The binder covers a patch of a Hypocreales nucleoside 2-deoxyribosyltransferase formed by the C-terminal helix, neighbouring loops and the N-terminus. The surface mixes hydrophobic side chains with polar and charged ones. All structures and binding outcomes here are computed, not measured.

Target sequence: MSASIVLAPERPAPDSGSRKAIFLAGTTSPTGEPDWRLTLTDALSNFPITIYNPKRNDWDAIWKEDFSDDRWAEQVQWELEMQDKADIVVVFLHGVSPAPISLLELGLCVKSGRAIVCALEGYTKRGNVEAVCRRYGAKLVSLEKDLIDAVIERLSQL

Starting design, a 66-residue minibinder: DLAREVRAHLERAGGDPDDAFMRLIIVAYKRDPEQARRIRSPDDLVDYLRENGLTELADRLARIFQ

Folding the sequences together gives this model.
């Protein structure tokens, strides 16, 4: 049994069964450290889950970020649909960038109880993230290792 | 009591192989994360139960994976 990785813009197979799904929202900017999405995916690799990873290798900064560009529109529509399907939305926030789209995604999912947030100490808006998490009962951790444990604990509850 | 917990999880899984595997790998993870990461196949999980003296439950789990 092993985790299935669905990388944007691919769609999960229609017969994915009853597997729980996890969406990986959060920081995409280089941090100088290993890619947190790969670290989390490796840590969960022996779980029979589906992981929706939006960070594709063929993203191009030349794309217009509006609906005049079908490539961008496909990516954003994929992101919204997979977030809606996911049982867990992981939001990872590193201090290298403000990550405004990640904060938007947190706001979309936090009230449904699906968010698990890792906001590292250096993230500038950590205080606001904490206030949102306290208000809506979302799990908030400060270390990447604690994020792994929080995800596994949430899976035990589903 | 491990046996009681495993039996309850097998009952809740209702014969679904993925659900049974996920429920029991989490049990293993909570007991010993290092050992749990080495459980990568259905056979590994069945062996884990046998190594913990749960032969009947291991046999039940093996039938779910058939």
């Amino acid at each position: 049994m092993s985790a299935s990785i669905v990388l944007a813009p691919e769609r999960p197979a229609p017969d994915s069964g009853s597997r729980k799904a996890i969406f990986l929202a959060g920081t995409t900017s280089p941090t100088g450290e290993p890619d947190w999405r790969l670290t989390l995916t490796d840590a969960l690799s022996n779980f029979p889950i589906t992981i929706y990873n939006p960070k594709r290798n063929d993203w191009d900064a030349i794309w217009k970020e509006d609906f005049s560009d079908d490539r961008w529109a496909e990516q954003v529509q994929w992101e919204l649909e997979m977030q809606d399907k996911a049982d867990i939305v992981v939001v990872f926030l590193h201090g290298v960038s403000p990550a405004p789209i990640s904060l938007l995604e947190l706001g979309l999912c936090v009230k449904s109880g699906r968010a698990i947030v890792c906001a590292l100490e250096g993230y500038t808006k950590r205080g606001n993230v904490e206030a949102v998490c306290r208000r809506y009962g979302a799990k908030l951790v400060s270390l990447e290792k604690d994020l792994i444990d929080a995800v596994i604990e949430r899976l035990s509850q589903l | 009591d491990l046996a009681r917990e495993v039996r309850a999880h097998l009952e809740r899984a209702g014969g679904d192989p993925d659900d049974a595997f996920m429920r029991l790998i989490i049990v293993a993870y909570k007991r010993d994360p290092e050992q749990a990461r080495r459980i990568r196949s259905p056979d590994d999980l069945v062996d884990y139960l046998r190594e913990n003296g749960l032969t009947e439950l291991a046999d039940r789990l093996a039938r779910i994976f058939q």

The binder's second helix lies across target F47, P48 and I152, while its third helix and the following loop hydrogen bond to target N46 and M1. Each candidate alters the best design so far, and numbered positions always belong to the binder.

The first candidate substitutes Y to W at position 29, in the second helix, and in a word the prediction is neutral. Tyrosine hydrogen bonds to target D149 and rests against I152. Tryptophan gives up the bond but touches both residues, so its broader ring may compensate. Tyrosine stays.

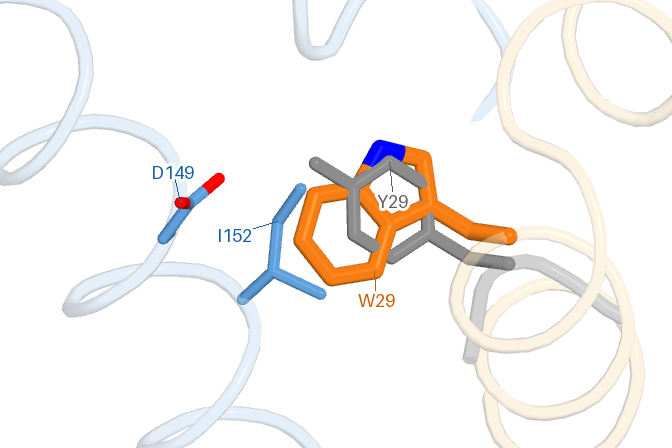
Y to W at position 29 near target D149 and I152, with the old side chain gray, the new one orange and target residues blue. The close-ups each come from a single predicted structure, whose polar contacts are dashed; the text follows the consensus of the predictions, so the two can differ.

The next candidate combines P to F at position 17, M to E at 22, I to T at 25 and R to F at 37, and is predicted to reduce affinity sharply. Originally, proline grazes target M1, methionine contacts K20 and P48, isoleucine meets F47 and arginine pairs with D42. The candidate has no reliable placement and is dropped. Polar groups in two hydrophobic contacts could be responsible, but the substitutions cannot be separated.

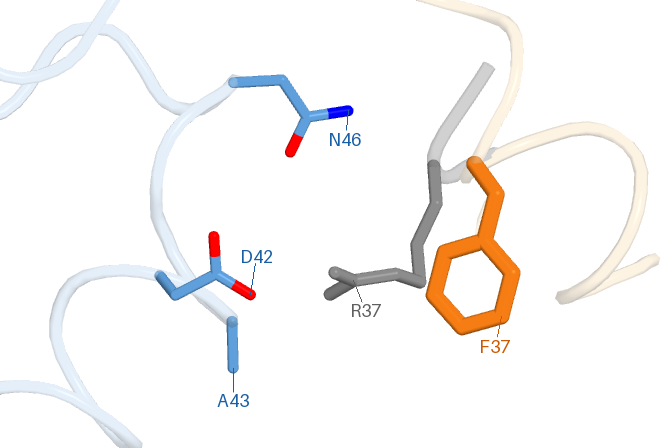
R to F at position 37, overlaid on the earlier pose, with target D42, A43 and N46.

For I to L at position 25, in the second helix, the binding outlook is likely positive. Isoleucine contacts only target F47, whereas leucine also reaches N46, and binder M22 picks up target L155. Leucine branches farther from the backbone, which probably suits both this site and the helix. This becomes the best design so far.

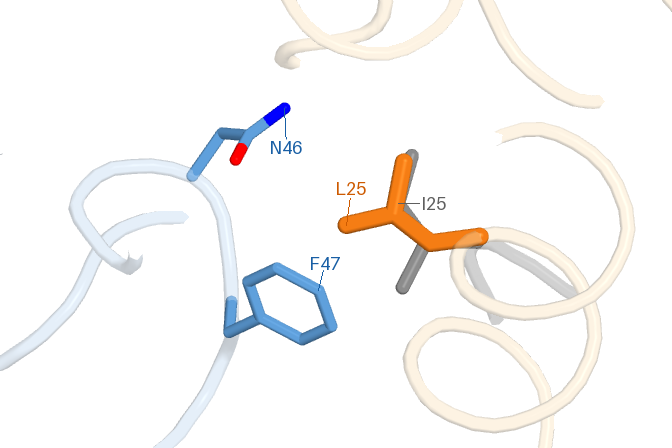
I to L at position 25 with target N46 and F47.

L to V at position 25 is summed up by a prediction of much worse binding. Valine keeps target F47 but loses N46, suggesting that a shorter side chain branched near the backbone underfills the space. Leucine is retained.

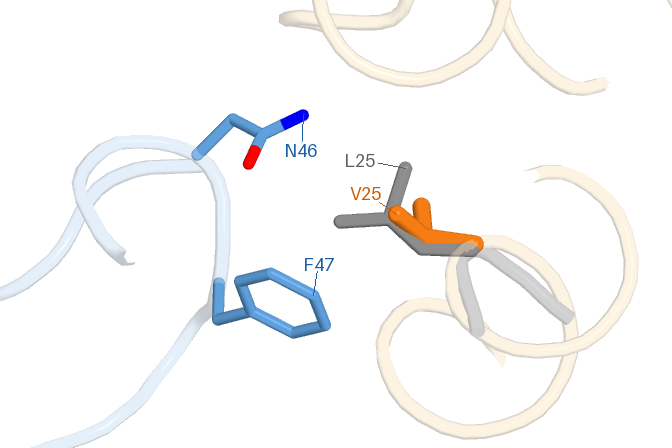
L to V at position 25 with target N46 and F47.

R to T at position 40, in the loop after the third helix, is predicted to roughly preserve affinity. Arginine's contact with target N46 goes, but the backbone-to-backbone hydrogen bond with target M1 survives. That bond needs no particular side chain, which may explain the tolerance. Arginine stays.

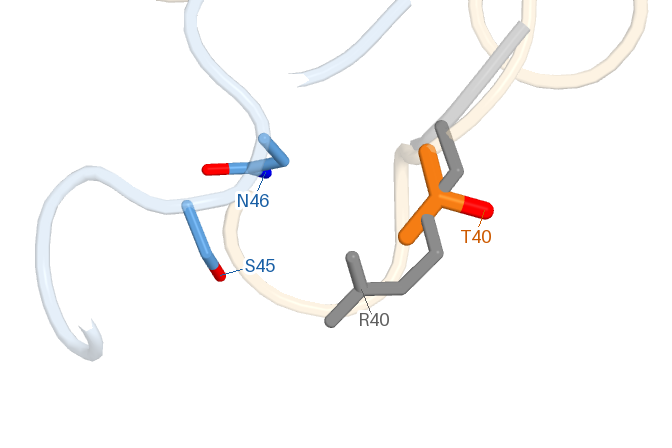
R to T at position 40 with target S45 and N46.

With M to Y at position 22, R to D at 23, L to K at 25 and I to D at 26, the binding outlook is likely very negative. The old residues at 22, 25 and 26 together cover target K20, N46, F47, P48, I152, L155 and S156, while arginine bonds to the L158 backbone. No dependable bound structure emerges, plausibly because burying charges on this largely hydrophobic face is costly. None is kept.

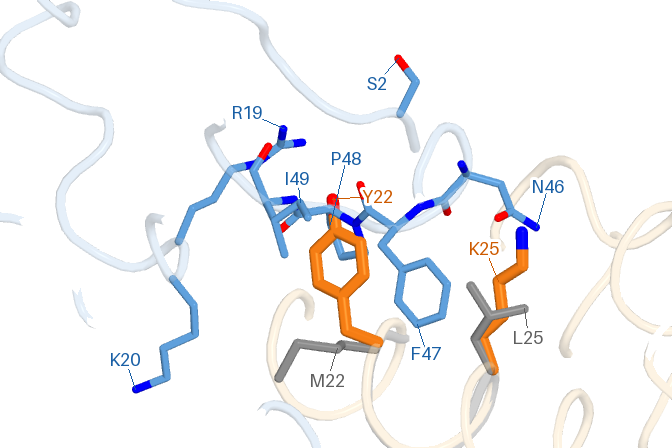
M to Y at position 22 and L to K at 25, overlaid on the earlier pose, with target residues including K20, N46, F47 and P48.

Another candidate joins R to H at position 12, P to F at 17, D to L at 18 and R to M at 40, and the predicted verdict is far worse. Beforehand, these positions respectively bond to the target Q157 backbone, graze M1, pair with R19 and engage M1 and N46. Leucine cannot replace aspartate's salt bridge, but with no trustworthy pose the cause remains open. The set is discarded.

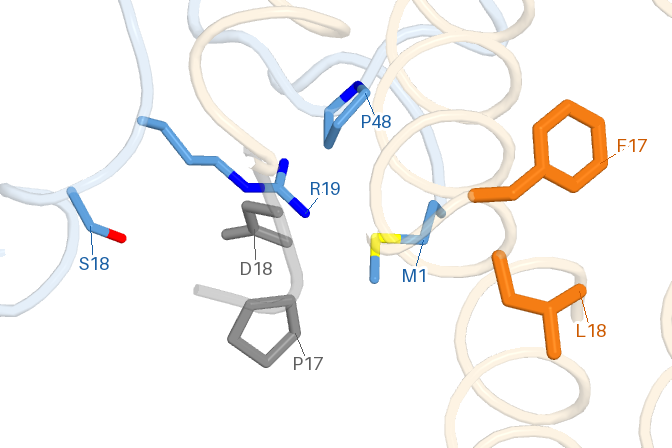
D to L at position 18 and P to F at 17, overlaid on the earlier pose, with target M1, S18, R19 and P48.

R to W at position 23, in the second helix, is predicted to reduce affinity. Arginine hydrogen bonds to the backbone of target L158, while tryptophan only leans on S156. A flexible, positive hydrogen-bond donor seems better suited to the end of the target chain, and arginine remains.

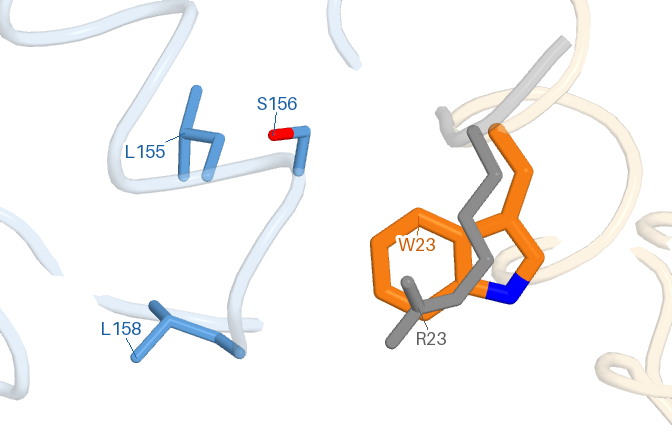
R to W at position 23 with target L155, S156 and L158.

R to D at position 12, in the first helix, has a likely negative binding outlook. Arginine's hydrogen bond to the target Q157 backbone disappears, and aspartate finds no lasting partner. The lost bond may matter, as may the negative charge introduced near the target's C-terminus. The substitution is not kept.

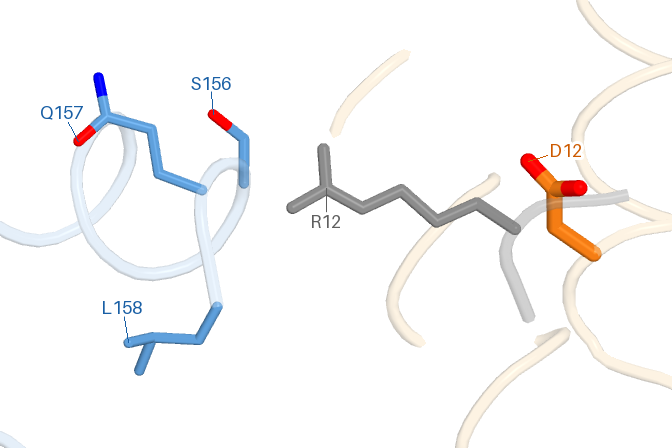
R to D at position 12 with target S156, Q157 and L158.

In a word, S to K at loop position 41 is predicted to be neutral. Both side chains only brush target M1, so there seems little to gain or lose. Serine stays.

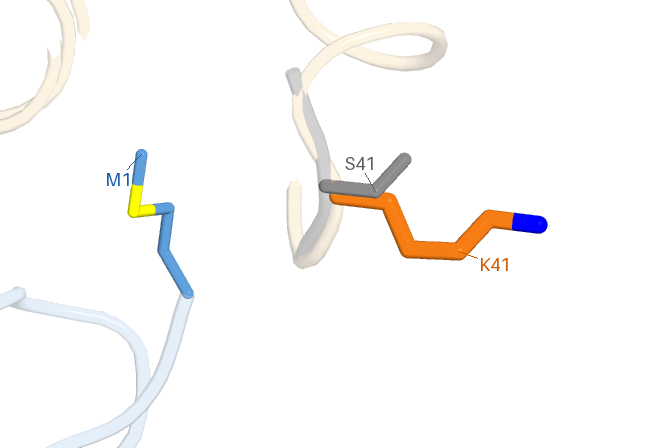
S to K at position 41 with target M1.

Together, R to A at position 12, D to E at 18, M to L at 22 and I to A at 26 are predicted to enhance affinity. Glutamate keeps the salt bridge to target R19 and the P48 contact, and adds packing against R19. Leucine retains methionine's contacts with target K20, P48 and L155, and binder Y29 settles against target D149.

There are losses too. Alanine at 12 lacks the bond to target Q157, and alanine at 26 only skims the F47, I152 and S156 surface that isoleucine covered. Binder K30 loses its salt bridge to target E153, and binder P42 and F65 leave target M1. The contacts do not readily explain the gain, and no one substitution can be credited. All four carry forward into the new best design so far.

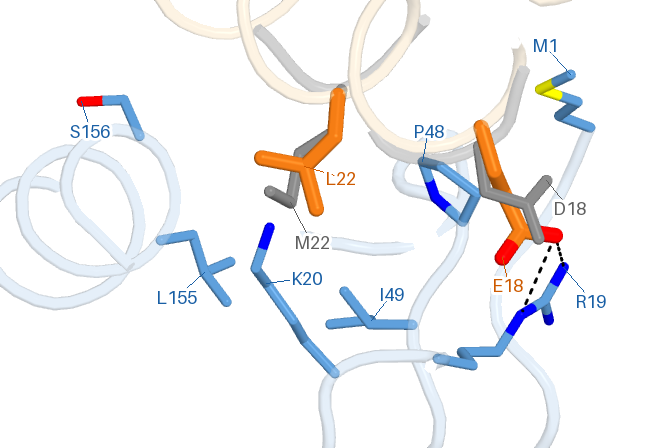
M to L at position 22 and D to E at 18 with target residues including R19, K20, P48 and L155.

For E to P at position 18, L to F at 22, L to V at 25 and R to M at 40, the binding outlook is likely very poor. The old residues engage target R19, K20, P48, L155, N46, F47 and M1, but the candidate cannot be placed with confidence. Proline cannot form the salt bridge, and valine at 25 is already unfavorable alone, so several causes are possible. Nothing carries forward.

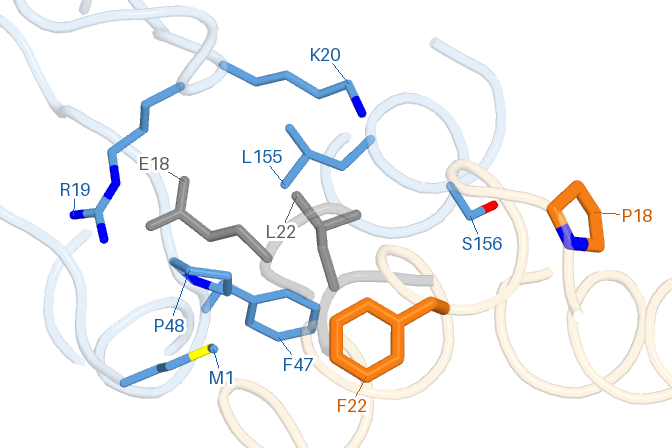
L to F at position 22 and E to P at 18, overlaid on the earlier pose, with target residues including R19, K20, P48 and L155.

R to E at position 37, in the third helix, comes down to one predicted word: worse. Both residues scarcely reach target N46, so direct contacts explain little. Binder Y29 trades its interactions with target D149 for contact with F47, hinting at a shifted fit. Repulsion from target D42, arginine's partner in the starting design, may also contribute. Arginine is retained.

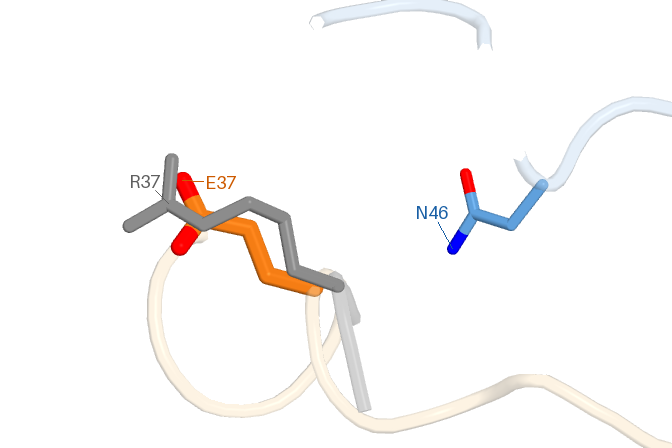
R to E at position 37 with target N46.

D to W at position 19, R to L at 23, A to Y at 26 and S to F at 41 are jointly predicted to reduce affinity greatly. Tryptophan exchanges a salt bridge to target K20 for packing against K20 and L158. Leucine touches target S156 but loses arginine's bonds to the S156 and L158 backbone. Tyrosine contacts target I152, E153 and S156, and phenylalanine, like serine, hardly meets M1. Added bulk apparently fails to replace the polar interactions, and the set is dropped.

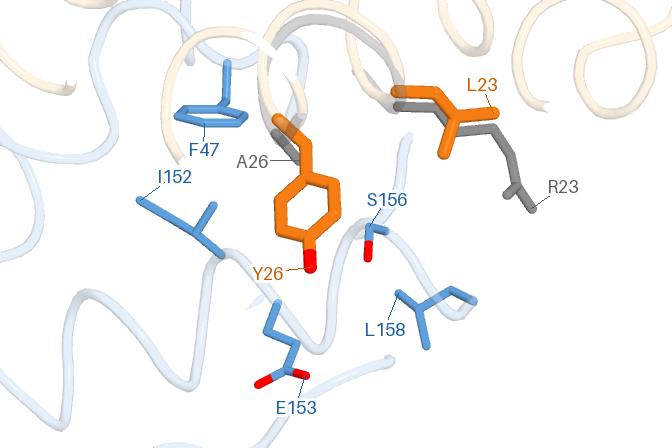
A to Y at position 26 and R to L at 23 with target F47, I152, E153, S156 and L158.

L to V at position 22 has a likely neutral binding outlook. Valine keeps target P48 and L155 and swaps K20 for F47, with small adjustments elsewhere. This site appears to accept different aliphatic shapes. Leucine stays.

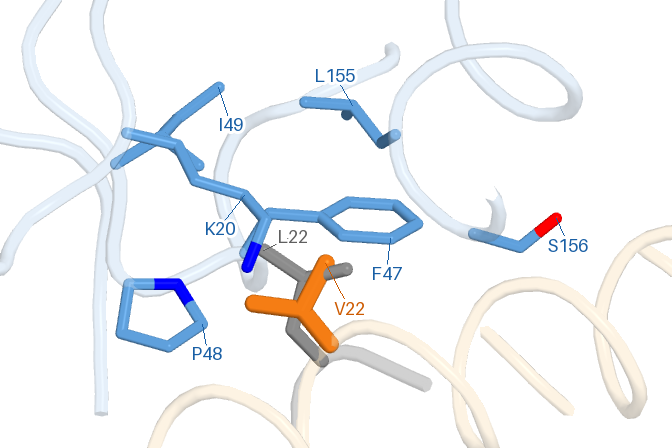
L to V at position 22 with target residues including K20, F47, P48 and L155.

Put briefly, L to A at position 25 is predicted to be far worse. Alanine still meets target F47 but not N46, and binder A36 loses its backbone hydrogen bond to N46. As with isoleucine and valine, the shortfall may come from missing N46. Leucine remains.

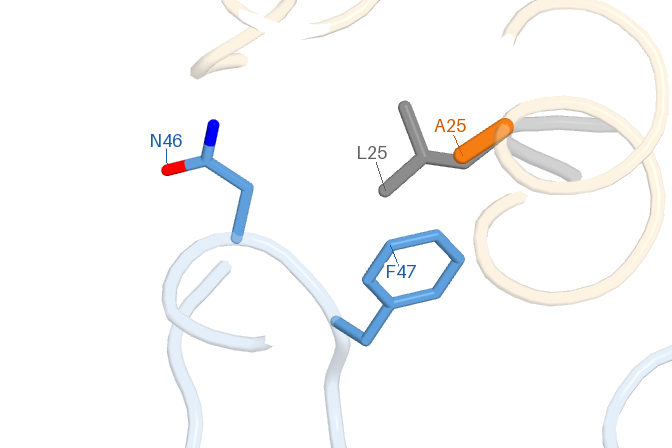
L to A at position 25 with target N46 and F47.

E to D at position 18, D to S at 19, A to V at 26 and R to T at 40 are predicted to weaken binding substantially. Aspartate still pairs with target R19 but no longer packs against it or P48, and serine loses the K20 salt bridge. Valine contacts target F47, I152 and S156, while threonine keeps the M1 backbone bond. Binder K30 regains target E153, but binder Y29 leaves target D149. Threonine is tolerated alone in an earlier design, which points toward the other substitutions without singling one out. None is adopted.

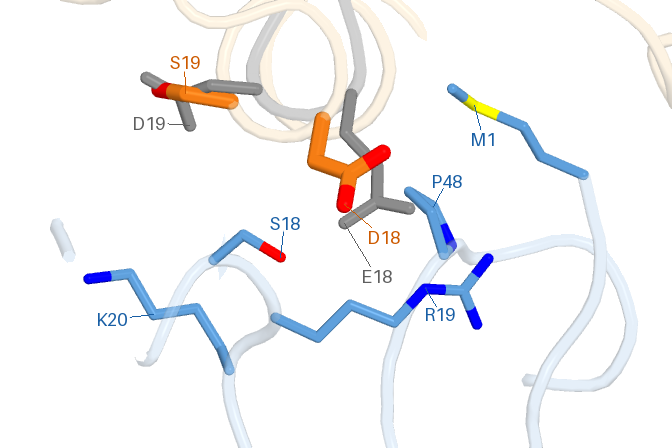
E to D at position 18 and D to S at 19 with target M1, S18, R19, K20 and P48.

The best design overall carries R to A at position 12, D to E at 18, M to L at 22, I to L at 25 and I to A at 26. It is predicted to bind far better than the starting design, with a confidently modelled interface.

Final design: DLAREVRAHLEAAGGDPEDAFLRLLAVAYKRDPEQARRIRSPDDLVDYLRENGLTELADRLARIFQ

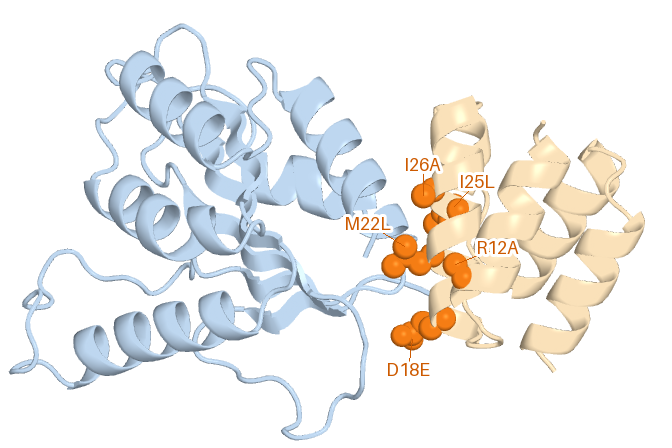
The final complex, with the target pale blue, the binder pale orange and side chains that differ from the start shown as orange spheres.

For this target, the predictions favor a helix with a hydrophobic center and polar edges. The clearest preference is leucine at position 25, spanning target N46 and F47. Position 22 suits leucine or valine against target P48 and L155, beside the unchanged binder F21 on target M1 and P48. Position 29 accepts tyrosine or tryptophan near target D149 and I152, and alanine suffices at 26 in the final combination.

At the edges, the predictions favor arginine at 23 for the target's C-terminal backbone. Acidic residues at 18 and 19, facing target R19 and K20, also look useful, though neither is tested alone. The backbone at positions 36, 39 and 40 holds target N46 and M1, while the side chains at 40 and 41 allow some variation. The predictions argue against valine or alanine at 25, tryptophan at 23, aspartate at 12 and glutamate at 37, and, less specifically, against charging the hydrophobic center or trading edge salt bridges for bulk.